Fitting a nanobody to the helices of a BRCT domain

A binder at this site faces a mixed surface, where greasy leucine, isoleucine and methionine side chains lie beside glutamines, lysines and flexible loops. Burying nonpolar surface generally pays, while burying a polar group without a partner costs energy. The target is a BRCT domain-containing protein from Bacilli, possibly one domain of a longer chain, and the binder is a 120-residue nanobody. Every structure here is a model, and every effect on binding is a computed estimate with no experiment behind it.

Target sequence: MKDLSQQPIIFTGKLNSLTRLQAQQLAAMLGAFPQTNMNQKIKYVIAGQIEQSMFEILTTKKIKYAETHSVEILNESEFLKWCIWRLQQKNSF

Starting nanobody: QVQLQESGGGLVQPGGSLRLSCAASGLTVSIRLMSWYRQAPGKERELVATTLSVGGVTQYADSVKGRFTISRDNAKNTVSLQMNSLKPEDTAVYYCNLAFILRGRLLEYWGQGTQVTVSS

Modelled complex:
């Protein structure tokens, strides 16, 4: 599991059960640095579904950039697993 | 003050089913982690199932995968655990747990527990 704490991240594509705002707020609350624009500091792209619409081009560009610039790509499930893990840090037995 | 109330425990035969419910009151945040833990006599408390109030990701202990299902109703601030194909090994006190961030602090709340006993 990738630890997103204190990492600049960006969302792209459609998330199944979160709005973009909810996802960004959740990431920030848990200590990640969500960004709105792709830039050289970004370490992780959180990729949702590629919609069959005019947004497909923008999503594909972010994914293509990540693949060619050593930026790691995570899906929504991987992001949410980090969220759960982060909230569990104080639930040790 | 957030309070959690579990219900649905009881005595059931092996192979039976129970549904636990946990109702939260006093909750002021929308993003929270909702979990079920259990503790059998002489054992450490263990995580059984967990979910966020947003998204579709759930996690289960390996020992309950395929038999237990966690679900939530955000409008009623409830989380439920459907327990099917129960085994004697599932006998434990089951606890509801709620965790969230408020003003930069992680807050955690526990219910009082509900007993589940699986015995022939």
């Amino acid at each position: 599991m990738k630890d997103l704490s204190q990492q600049p991240i960006i969302f792209t594509g459609k998330l199944n059960s979160l709005t973009r705002l909810q996802a960004q707020q959740l990431a920030a609350m848990l200590g990640a640095f969500p960004q709105t624009n792709m830039n050289q500091k970004i370490k992780y792209v959180i990729a949702g579904q590629i919609e069959q619409s005019m947004f497909e081009i923008l999503t594909t560009k972010k994914i293509k950039y990540a693949e060619t610039h050593s930026v790691e790509i995570l899906n929504e499930s991987e992001f949410l697993k980090w969220c759960i893990w982060r909230l569990q840090q104080k639930n040790s037995f | 003050q957030v309070q959690l109330q579990e219900s649905g425990g009881g005595l059931v035969q092996p192979g039976g089913s129970l549904r636990l419910s946990c109702a939260a009151s006093g909750l002021t945040v929308s993003i929270r982690l909702m979990s079920w833990y259990r503790q059998a006599p002489g054992k450490e408390r263990e995580l059984v199932a967990t979910t966020l109030s947003v998204g579709g990701v759930t996690q289960y202990a390996d020992s309950v995968k395929g038999r237990f299902t966690i679900s939530r109703d955000n409008a009623k601030n409830t989380v439920s655990l459907q327990m099917n194909s129960l085994k004697p090994e599932d006998t434990a006190v089951y606890y509801c747990n709620l965790a969230f961030i408020l003003r930069g602090r992680l807050l955690e709340y526990w219910g009082q527990g509900t007993q589940v006993t699986v015995s022939s």

Numbering runs sequentially along each chain, without an antibody scheme. The nanobody's three binding loops, CDR1, CDR2 and CDR3, face helical stretches of the target around Gln22 to Leu30 and Ser77 to Gln88, along with neighbouring loops. Each round mutates the best design so far, called the reference, and is compared with it.

Round 1 changes CDR3, with lysine in place of Ala99, methionine in place of Ile101 and valine in place of Leu106. Ala99 has no steady contact, Ile101 rests on the target's Met29, Leu30 and Leu87, and Leu106 lies against its Lys90. Predicted binding is improved, and this design becomes the reference. Lys99 reaches the target's Gln88, Met101 keeps Met29 and Leu30, and Val106 meets Leu87 while its backbone hydrogen-bonds to Asn91. The binder's Val57 loses the target's Ser77. The loop may be better seated, but no single mutation can take the credit.

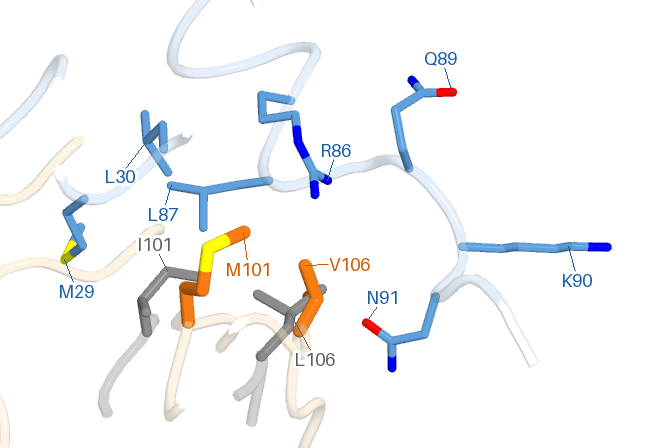
Methionine in place of Ile101 and valine in place of Leu106 near the target's Met29, Leu30, Leu87 and Asn91, with old side chains gray, new ones orange and target residues blue. The close-ups each come from a single predicted structure, whose polar contacts are dashed; the discussion ignores those that don't recur across predictions.

Round 2 puts phenylalanine in place of Leu33, a CDR1 residue nestled against the target's Ile84, Leu87 and Gln88. The modelled interaction gets weaker, and the mutation is dropped. The variant has no reliable binding pose. A rigid ring probably fits poorly in a space that suits leucine.

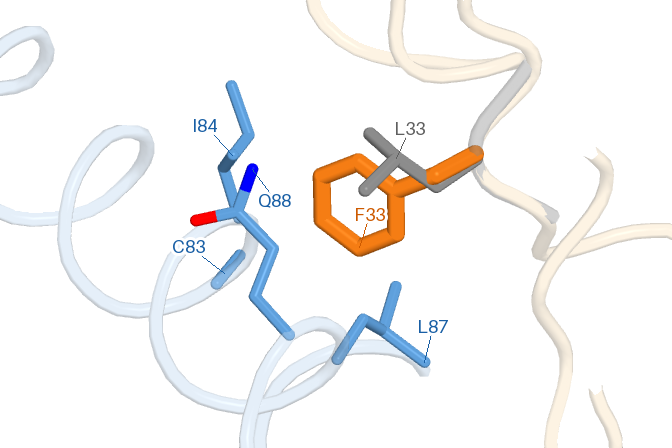
Phenylalanine in place of Leu33, overlaid on the earlier pose beside the target's Ile84, Leu87 and Gln88.

Round 3 tries asparagine in place of Met101, which covers the target's Met29 and Leu30. The predicted effect is strongly negative, so methionine stays. No dependable pose emerges. Asparagine is shorter and polar, and these greasy side chains likely offer its amide little to replace the water it would shed.

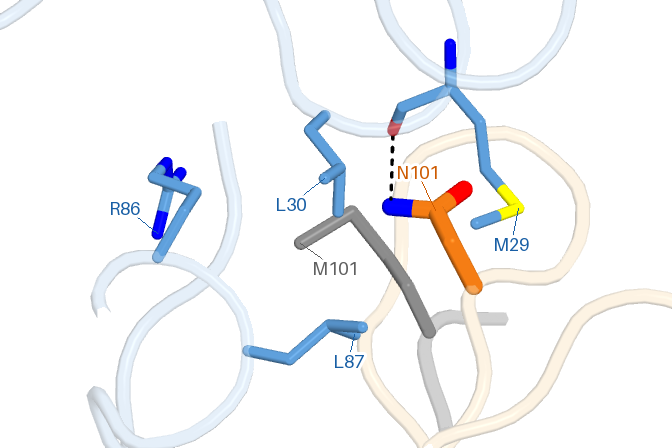
Asparagine in place of Met101, with the target's Met29, Leu30, Arg86 and Leu87.

In round 4, CDR2 receives threonine in place of Gly56, which only grazes the target's Ser17. The mutation is computed to be favorable and joins the reference. Thr56 brushes both Ser17 and Leu80 of the target. Such light contact hardly explains the gain, though threonine may help by restricting a flexible loop.

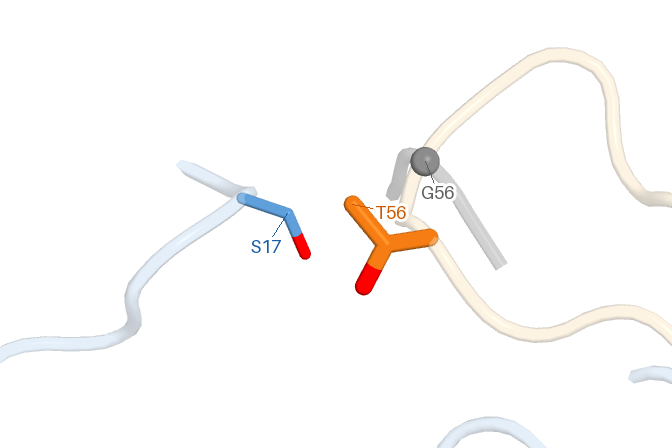
Threonine in place of Gly56, beside the target's Ser17.

Round 5 places serine in place of Leu102, a CDR3 residue with no lasting target contact. Predicted binding is reduced, and leucine is retained. Serine makes no steady contact either, so the contacts leave this result unexplained.

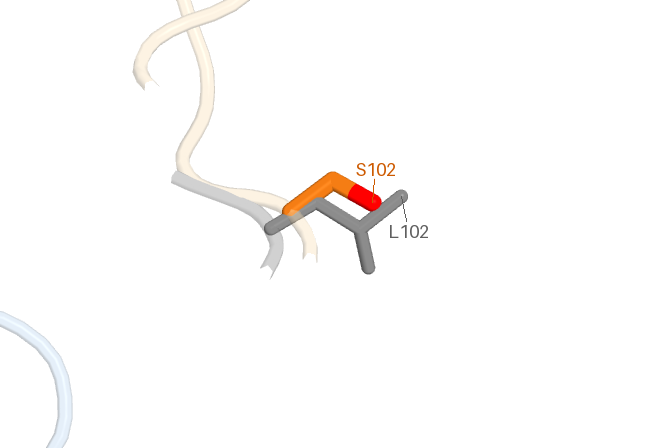
Serine in place of Leu102, with no target residue near enough to draw.

Round 6 combines isoleucine in place of Leu52 and proline in place of Gly55, both in CDR2, with histidine in place of Arg105 in CDR3. On the target, Leu52 touches Ile84, Gly55 skims Ser17, Leu18 and Leu80, and Arg105 leans on Phe93. The modelled interaction gets much weaker, and the set is discarded. Ile52 adds Leu87 and Pro55 presses closer to glycine's neighbours, but His105 has no steady partner and the pose shifts. The binder's Leu33 loses Ile84, Met101 loses Leu30, and Val106 loses its hydrogen bond. Local gains apparently fail to repay the disturbance elsewhere.

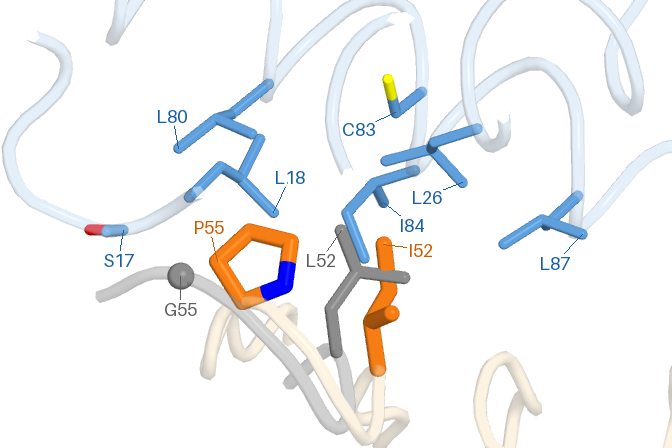
Isoleucine in place of Leu52 and proline in place of Gly55, near the target's Ser17, Leu18, Leu80, Ile84 and Leu87.

Round 7 brings isoleucine in place of Val54 in CDR2, valine in place of Met101 and glycine in place of Arg105. The old residues touch the target's Leu18, its Met29 and Leu30, and its Phe93, respectively. The predicted effect is negative, so the reference stands. Ile54 keeps Leu18, Val101 holds only Met29, and Gly105 just grazes Ser92. The binder's Leu52 gains Leu80 and Val106 gains Phe93, but Ile31 loses Met29 and the hydrogen bond to Asn91 disappears. The shortened CDR3 side chains are plausible causes, though neither is tested alone.

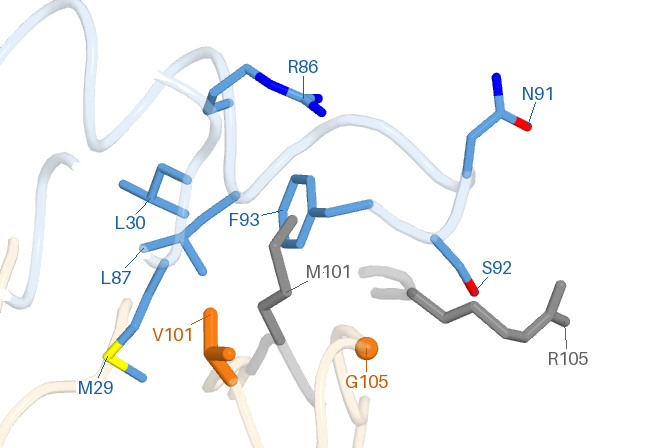
Valine in place of Met101 and glycine in place of Arg105, with the target's Met29, Leu30, Ser92 and Phe93.

Round 8 introduces isoleucine in place of Val57, which sits in CDR2 against the target's Leu80 and Ile84. The modelled interaction gets stronger, and the mutation is carried forward. Ile57 keeps both partners and reaches Lys81. Elsewhere, the backbone of Thr56 hydrogen-bonds to the target's Ser17, Met101 meets Arg86, and Val106 settles on Leu87. One extra carbon seems to fill space along the helix while preserving valine's branched shape.

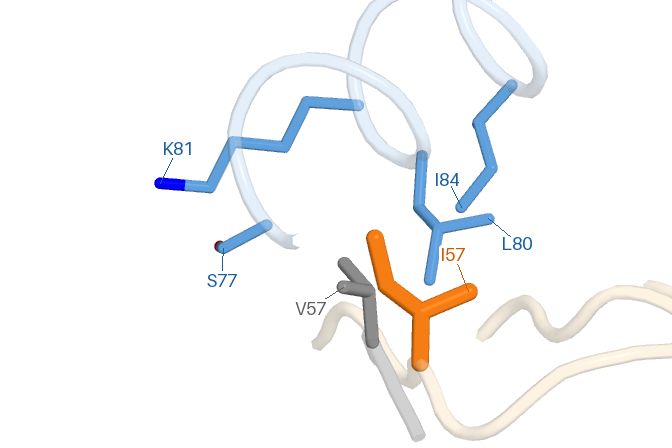
Isoleucine in place of Val57, facing the target's Ser77, Leu80, Lys81 and Ile84.

Round 9 tests phenylalanine in place of Ile31, a CDR1 residue lying on the target's Leu26 and Met29. Predicted binding is improved, making this the new reference. The ring keeps those contacts and extends to Gln22 and Gln25. These residues line one face of a helix, which probably offers room for a broad nonpolar side chain to lie across successive turns.

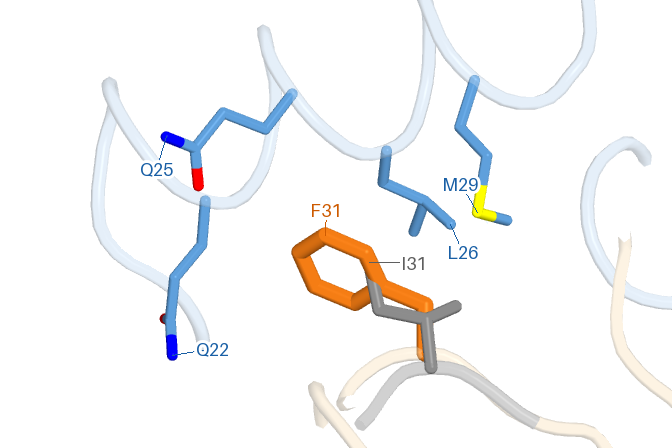
Phenylalanine in place of Ile31, against the target's Gln22, Gln25, Leu26 and Met29.

Round 10 has histidine in place of Lys99, which now only brushes the target's Leu87 and Gln88. This is computed to be unfavorable, and lysine remains. In a shifted pose, His99 meets the target's Met29 and Lys90, Leu33 trades Ile84 for Leu30, and the binder's Tyr37 touches Lys90 and hydrogen-bonds to the backbone of Leu87. Meanwhile Thr56 loses its bond to Ser17 and Ile57 loses Lys81. The new contacts seem to come at the expense of CDR2's hold.

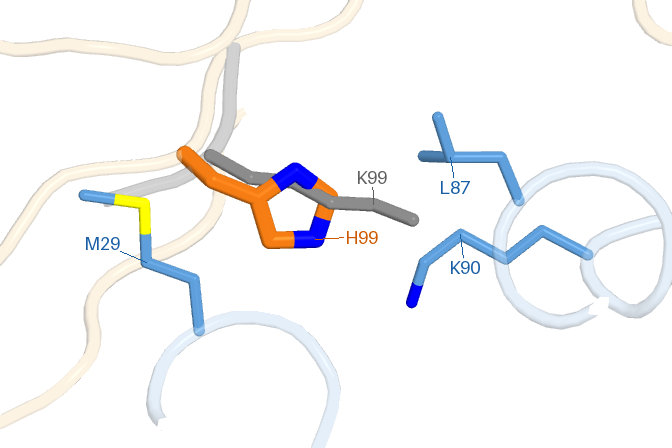
Histidine in place of Lys99, with the old binder overlaid on the new pose near the target's Met29, Leu87 and Lys90.

Round 11 alters CDR3 with serine in place of Phe100, serine in place of Leu102 and glutamine in place of Leu107. Phe100 skims the target's Leu87, and the leucines have no steady contact. Predicted binding is essentially unchanged, and the reference is kept. Ser100 still skims Leu87, the other new residues find no partner, and Lys99 closes on the target's Gln88. Serine at 102 was unfavorable alone in round 5, so its effect may depend on the surrounding sequence.

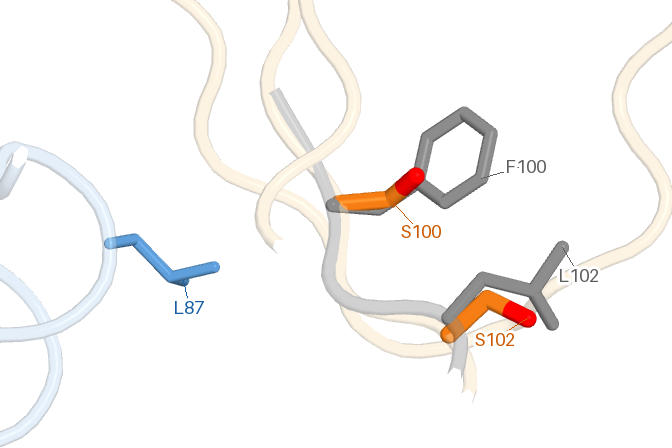
Serine in place of both Phe100 and Leu102, with the target's Leu87.

Round 12 isolates isoleucine in place of Val54, which lightly touches the target's Leu18, Gln22 and Leu26. The predicted effect is neutral, and valine stays. Ile54 rests on Gln22 without evident benefit. This suggests that the loss in round 7 came from the CDR3 mutations, although the reference has changed since then.

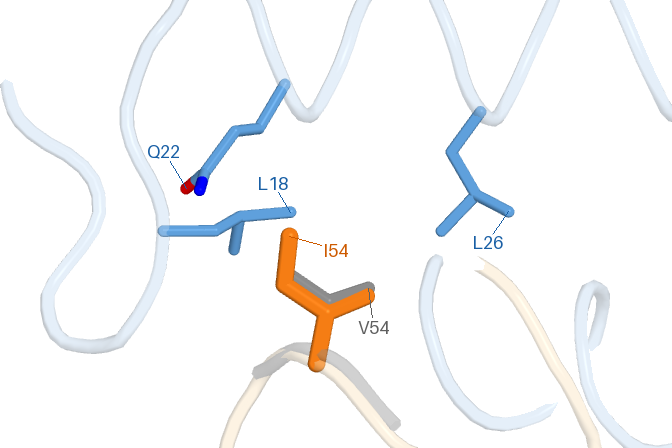
Isoleucine in place of Val54, near the target's Leu18, Gln22 and Leu26.

Round 13 involves all three loops, with lysine in place of Leu33, aspartate in place of Ile57 and asparagine in place of Met101. On the target, Leu33 covers Ile84 and Leu87, Ile57 covers Leu80, Lys81 and Ile84, and Met101 covers Met29, Leu30 and Arg86. Predicted binding is sharply reduced, and none is kept. The variant finds no trustworthy pose, probably because charged and polar groups now face largely greasy patches. Asparagine was already very costly alone, so the shares of the two charges are unknown.

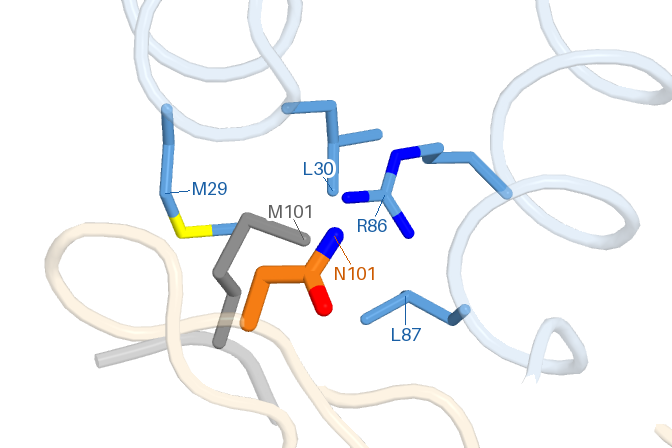
Asparagine in place of Met101, overlaid on the earlier pose by the target's Met29, Leu30, Arg86 and Leu87.

Round 14 puts phenylalanine in place of the binder's Val29, a CDR1 residue without steady target contact. The modelled interaction stays about the same, and the mutation is not adopted. The ring also finds no partner, and added bulk presumably does little where it cannot reach the target.

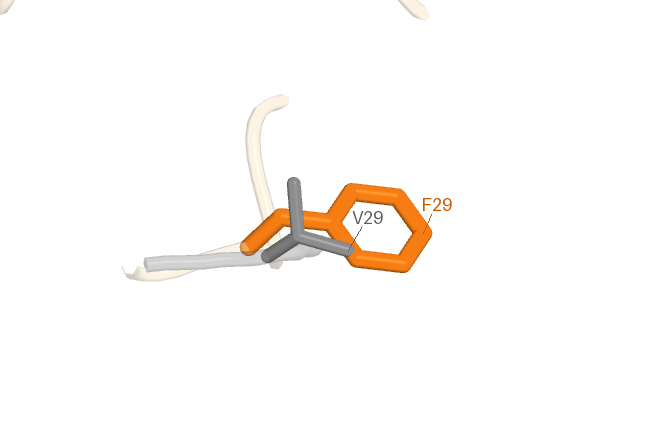
Phenylalanine in place of the binder's Val29, with no target residue close enough to show.

Round 15 tries glycine in place of Phe100, whose contact with the target's Leu87 is marginal. The mutation is computed to be highly unfavorable and is set aside. Gly100 still grazes Leu87, but Met101 loses the target's Arg86, Arg105 no longer rests on Asn91, and Val106 slips off Leu87. Glycine's backbone freedom may loosen the loop that positions these residues.

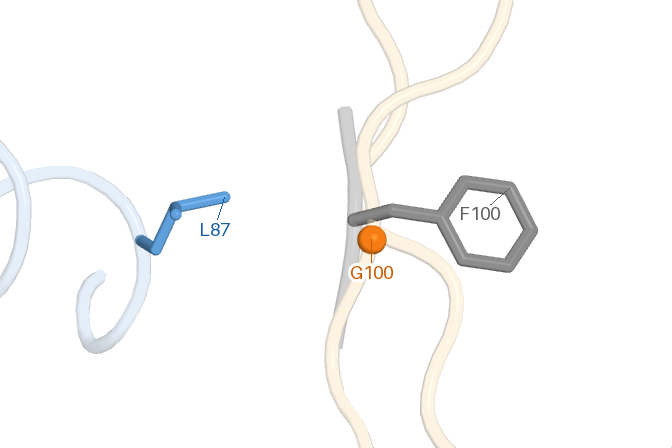
Glycine in place of Phe100, beside the target's Leu87.

Round 16 tests serine in place of Phe100 on its own, at the same light contact with the target's Leu87. Predicted binding is about unchanged, so the reference holds. Ser100 brushes the target's Met29 and Leu87, Lys99 meets Gln88, and the backbone of the binder's Gly104 hydrogen-bonds to Arg86. The ring thus appears dispensable, which points to flexibility as glycine's likely problem.

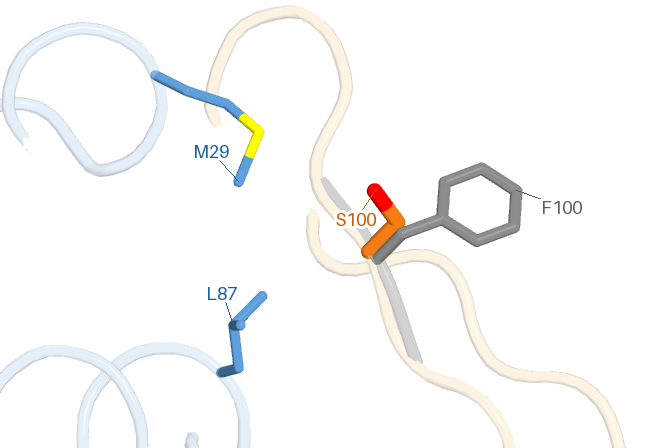
Serine in place of Phe100, with the target's Met29 and Leu87.

Round 17 combines arginine in place of Gln59 in CDR2, tyrosine in place of Arg105 and isoleucine in place of Val106. Gln59 touches the target's Ile84, while Arg105 rests on Asn91 and hydrogen-bonds to the backbone of Ser92. Val106 covers Leu87 and bonds through its backbone to Asn91. The predicted effect is strongly negative, and the set is dropped. With no credible pose to inspect, crowding and lost hydrogen bonds are both possible, and no one mutation can be blamed.

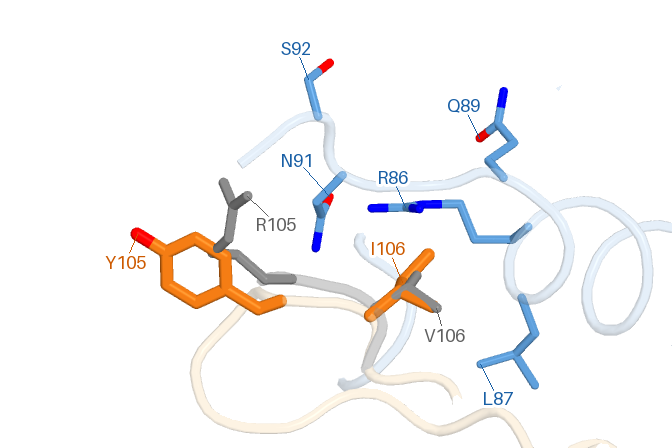
Tyrosine in place of Arg105 and isoleucine in place of Val106, near the target's Leu87, Asn91 and Ser92.

Round 18 introduces isoleucine in place of Leu33, which lies on the target's Ile84 and Leu87. The modelled interaction gets weaker, so leucine remains. The nanobody adopts a different pose, with Ile33 on the target's Leu26, Met29 and Leu87. Isoleucine is as large and greasy as leucine but branches nearer the backbone. Together with the phenylalanine result, this suggests that shape matters here.

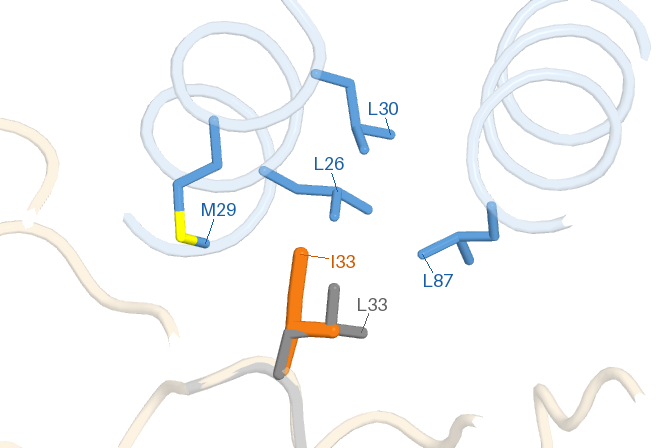
Isoleucine in place of Leu33, with the old binder overlaid on the new pose by the target's Leu26, Met29, Leu30 and Leu87.

Round 19 tries histidine in place of Phe31, which spans the target's Gln22, Gln25, Leu26 and Met29. Predicted binding is reduced, and phenylalanine is retained. His31 keeps Leu26 and Met29 but misses the glutamines, while Thr56 moves against the target's Ser17. A smaller, more polar ring probably covers this helix less well.

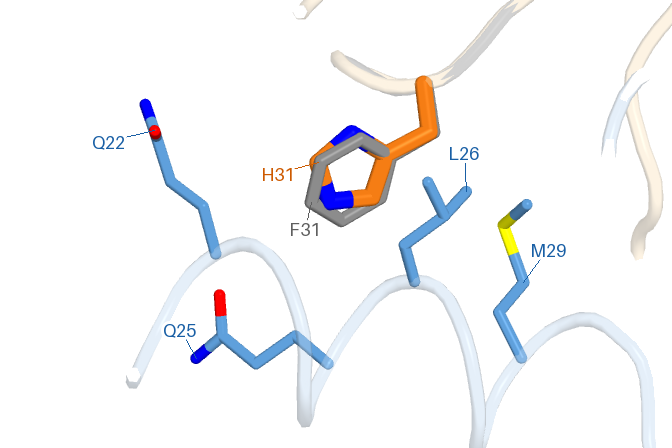
Histidine in place of Phe31, facing the target's Gln22, Gln25, Leu26 and Met29.

The best design overall is the reference from round 9, carrying Phe31, Thr56, Ile57, Lys99, Met101 and Val106. Its predicted binding is greatly improved over the start, and its interface is modelled with confidence.

Final nanobody: QVQLQESGGGLVQPGGSLRLSCAASGLTVSFRLMSWYRQAPGKERELVATTLSVGTITQYADSVKGRFTISRDNAKNTVSLQMNSLKPEDTAVYYCNLKFMLRGRVLEYWGQGTQVTVSS

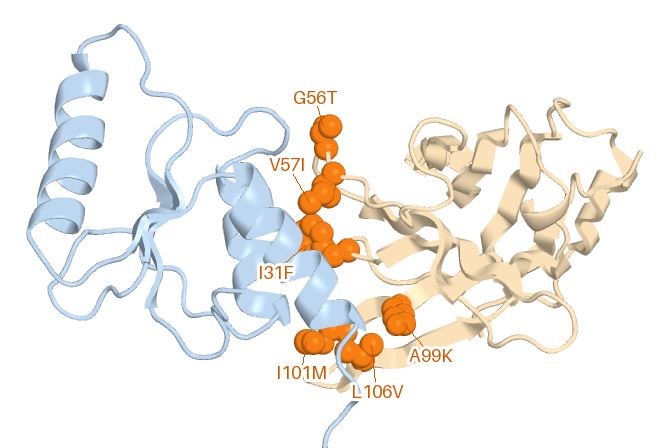
The final complex, with the target pale blue, the binder pale orange and side chains that differ from the start as orange spheres.

The predictions favor a binder that covers this target's helices with well-fitted nonpolar side chains. Position 31 suits a broad hydrophobic ring across the target's Gln22, Gln25, Leu26 and Met29. Position 33 prefers leucine against Ile84 and Leu87, position 57 prefers isoleucine over valine along Leu80, Lys81 and Ile84, and position 101 suits a long, greasy side chain over Met29 and Leu30. The binder's Leu52 and Gln59 complete the cover of Ile84.

At the edges, the favored design hydrogen-bonds to the target's loops, from the backbones of Thr56 and Val106 to Ser17 and Asn91, and from Arg105 to the backbone of Ser92. Added bulk at binder positions 29 and 54 brings no predicted gain. The models argue against polar replacements on the greasy patches, reshaping Leu33, histidine at 99, glycine at 100, and new contacts that come at the price of the established pose.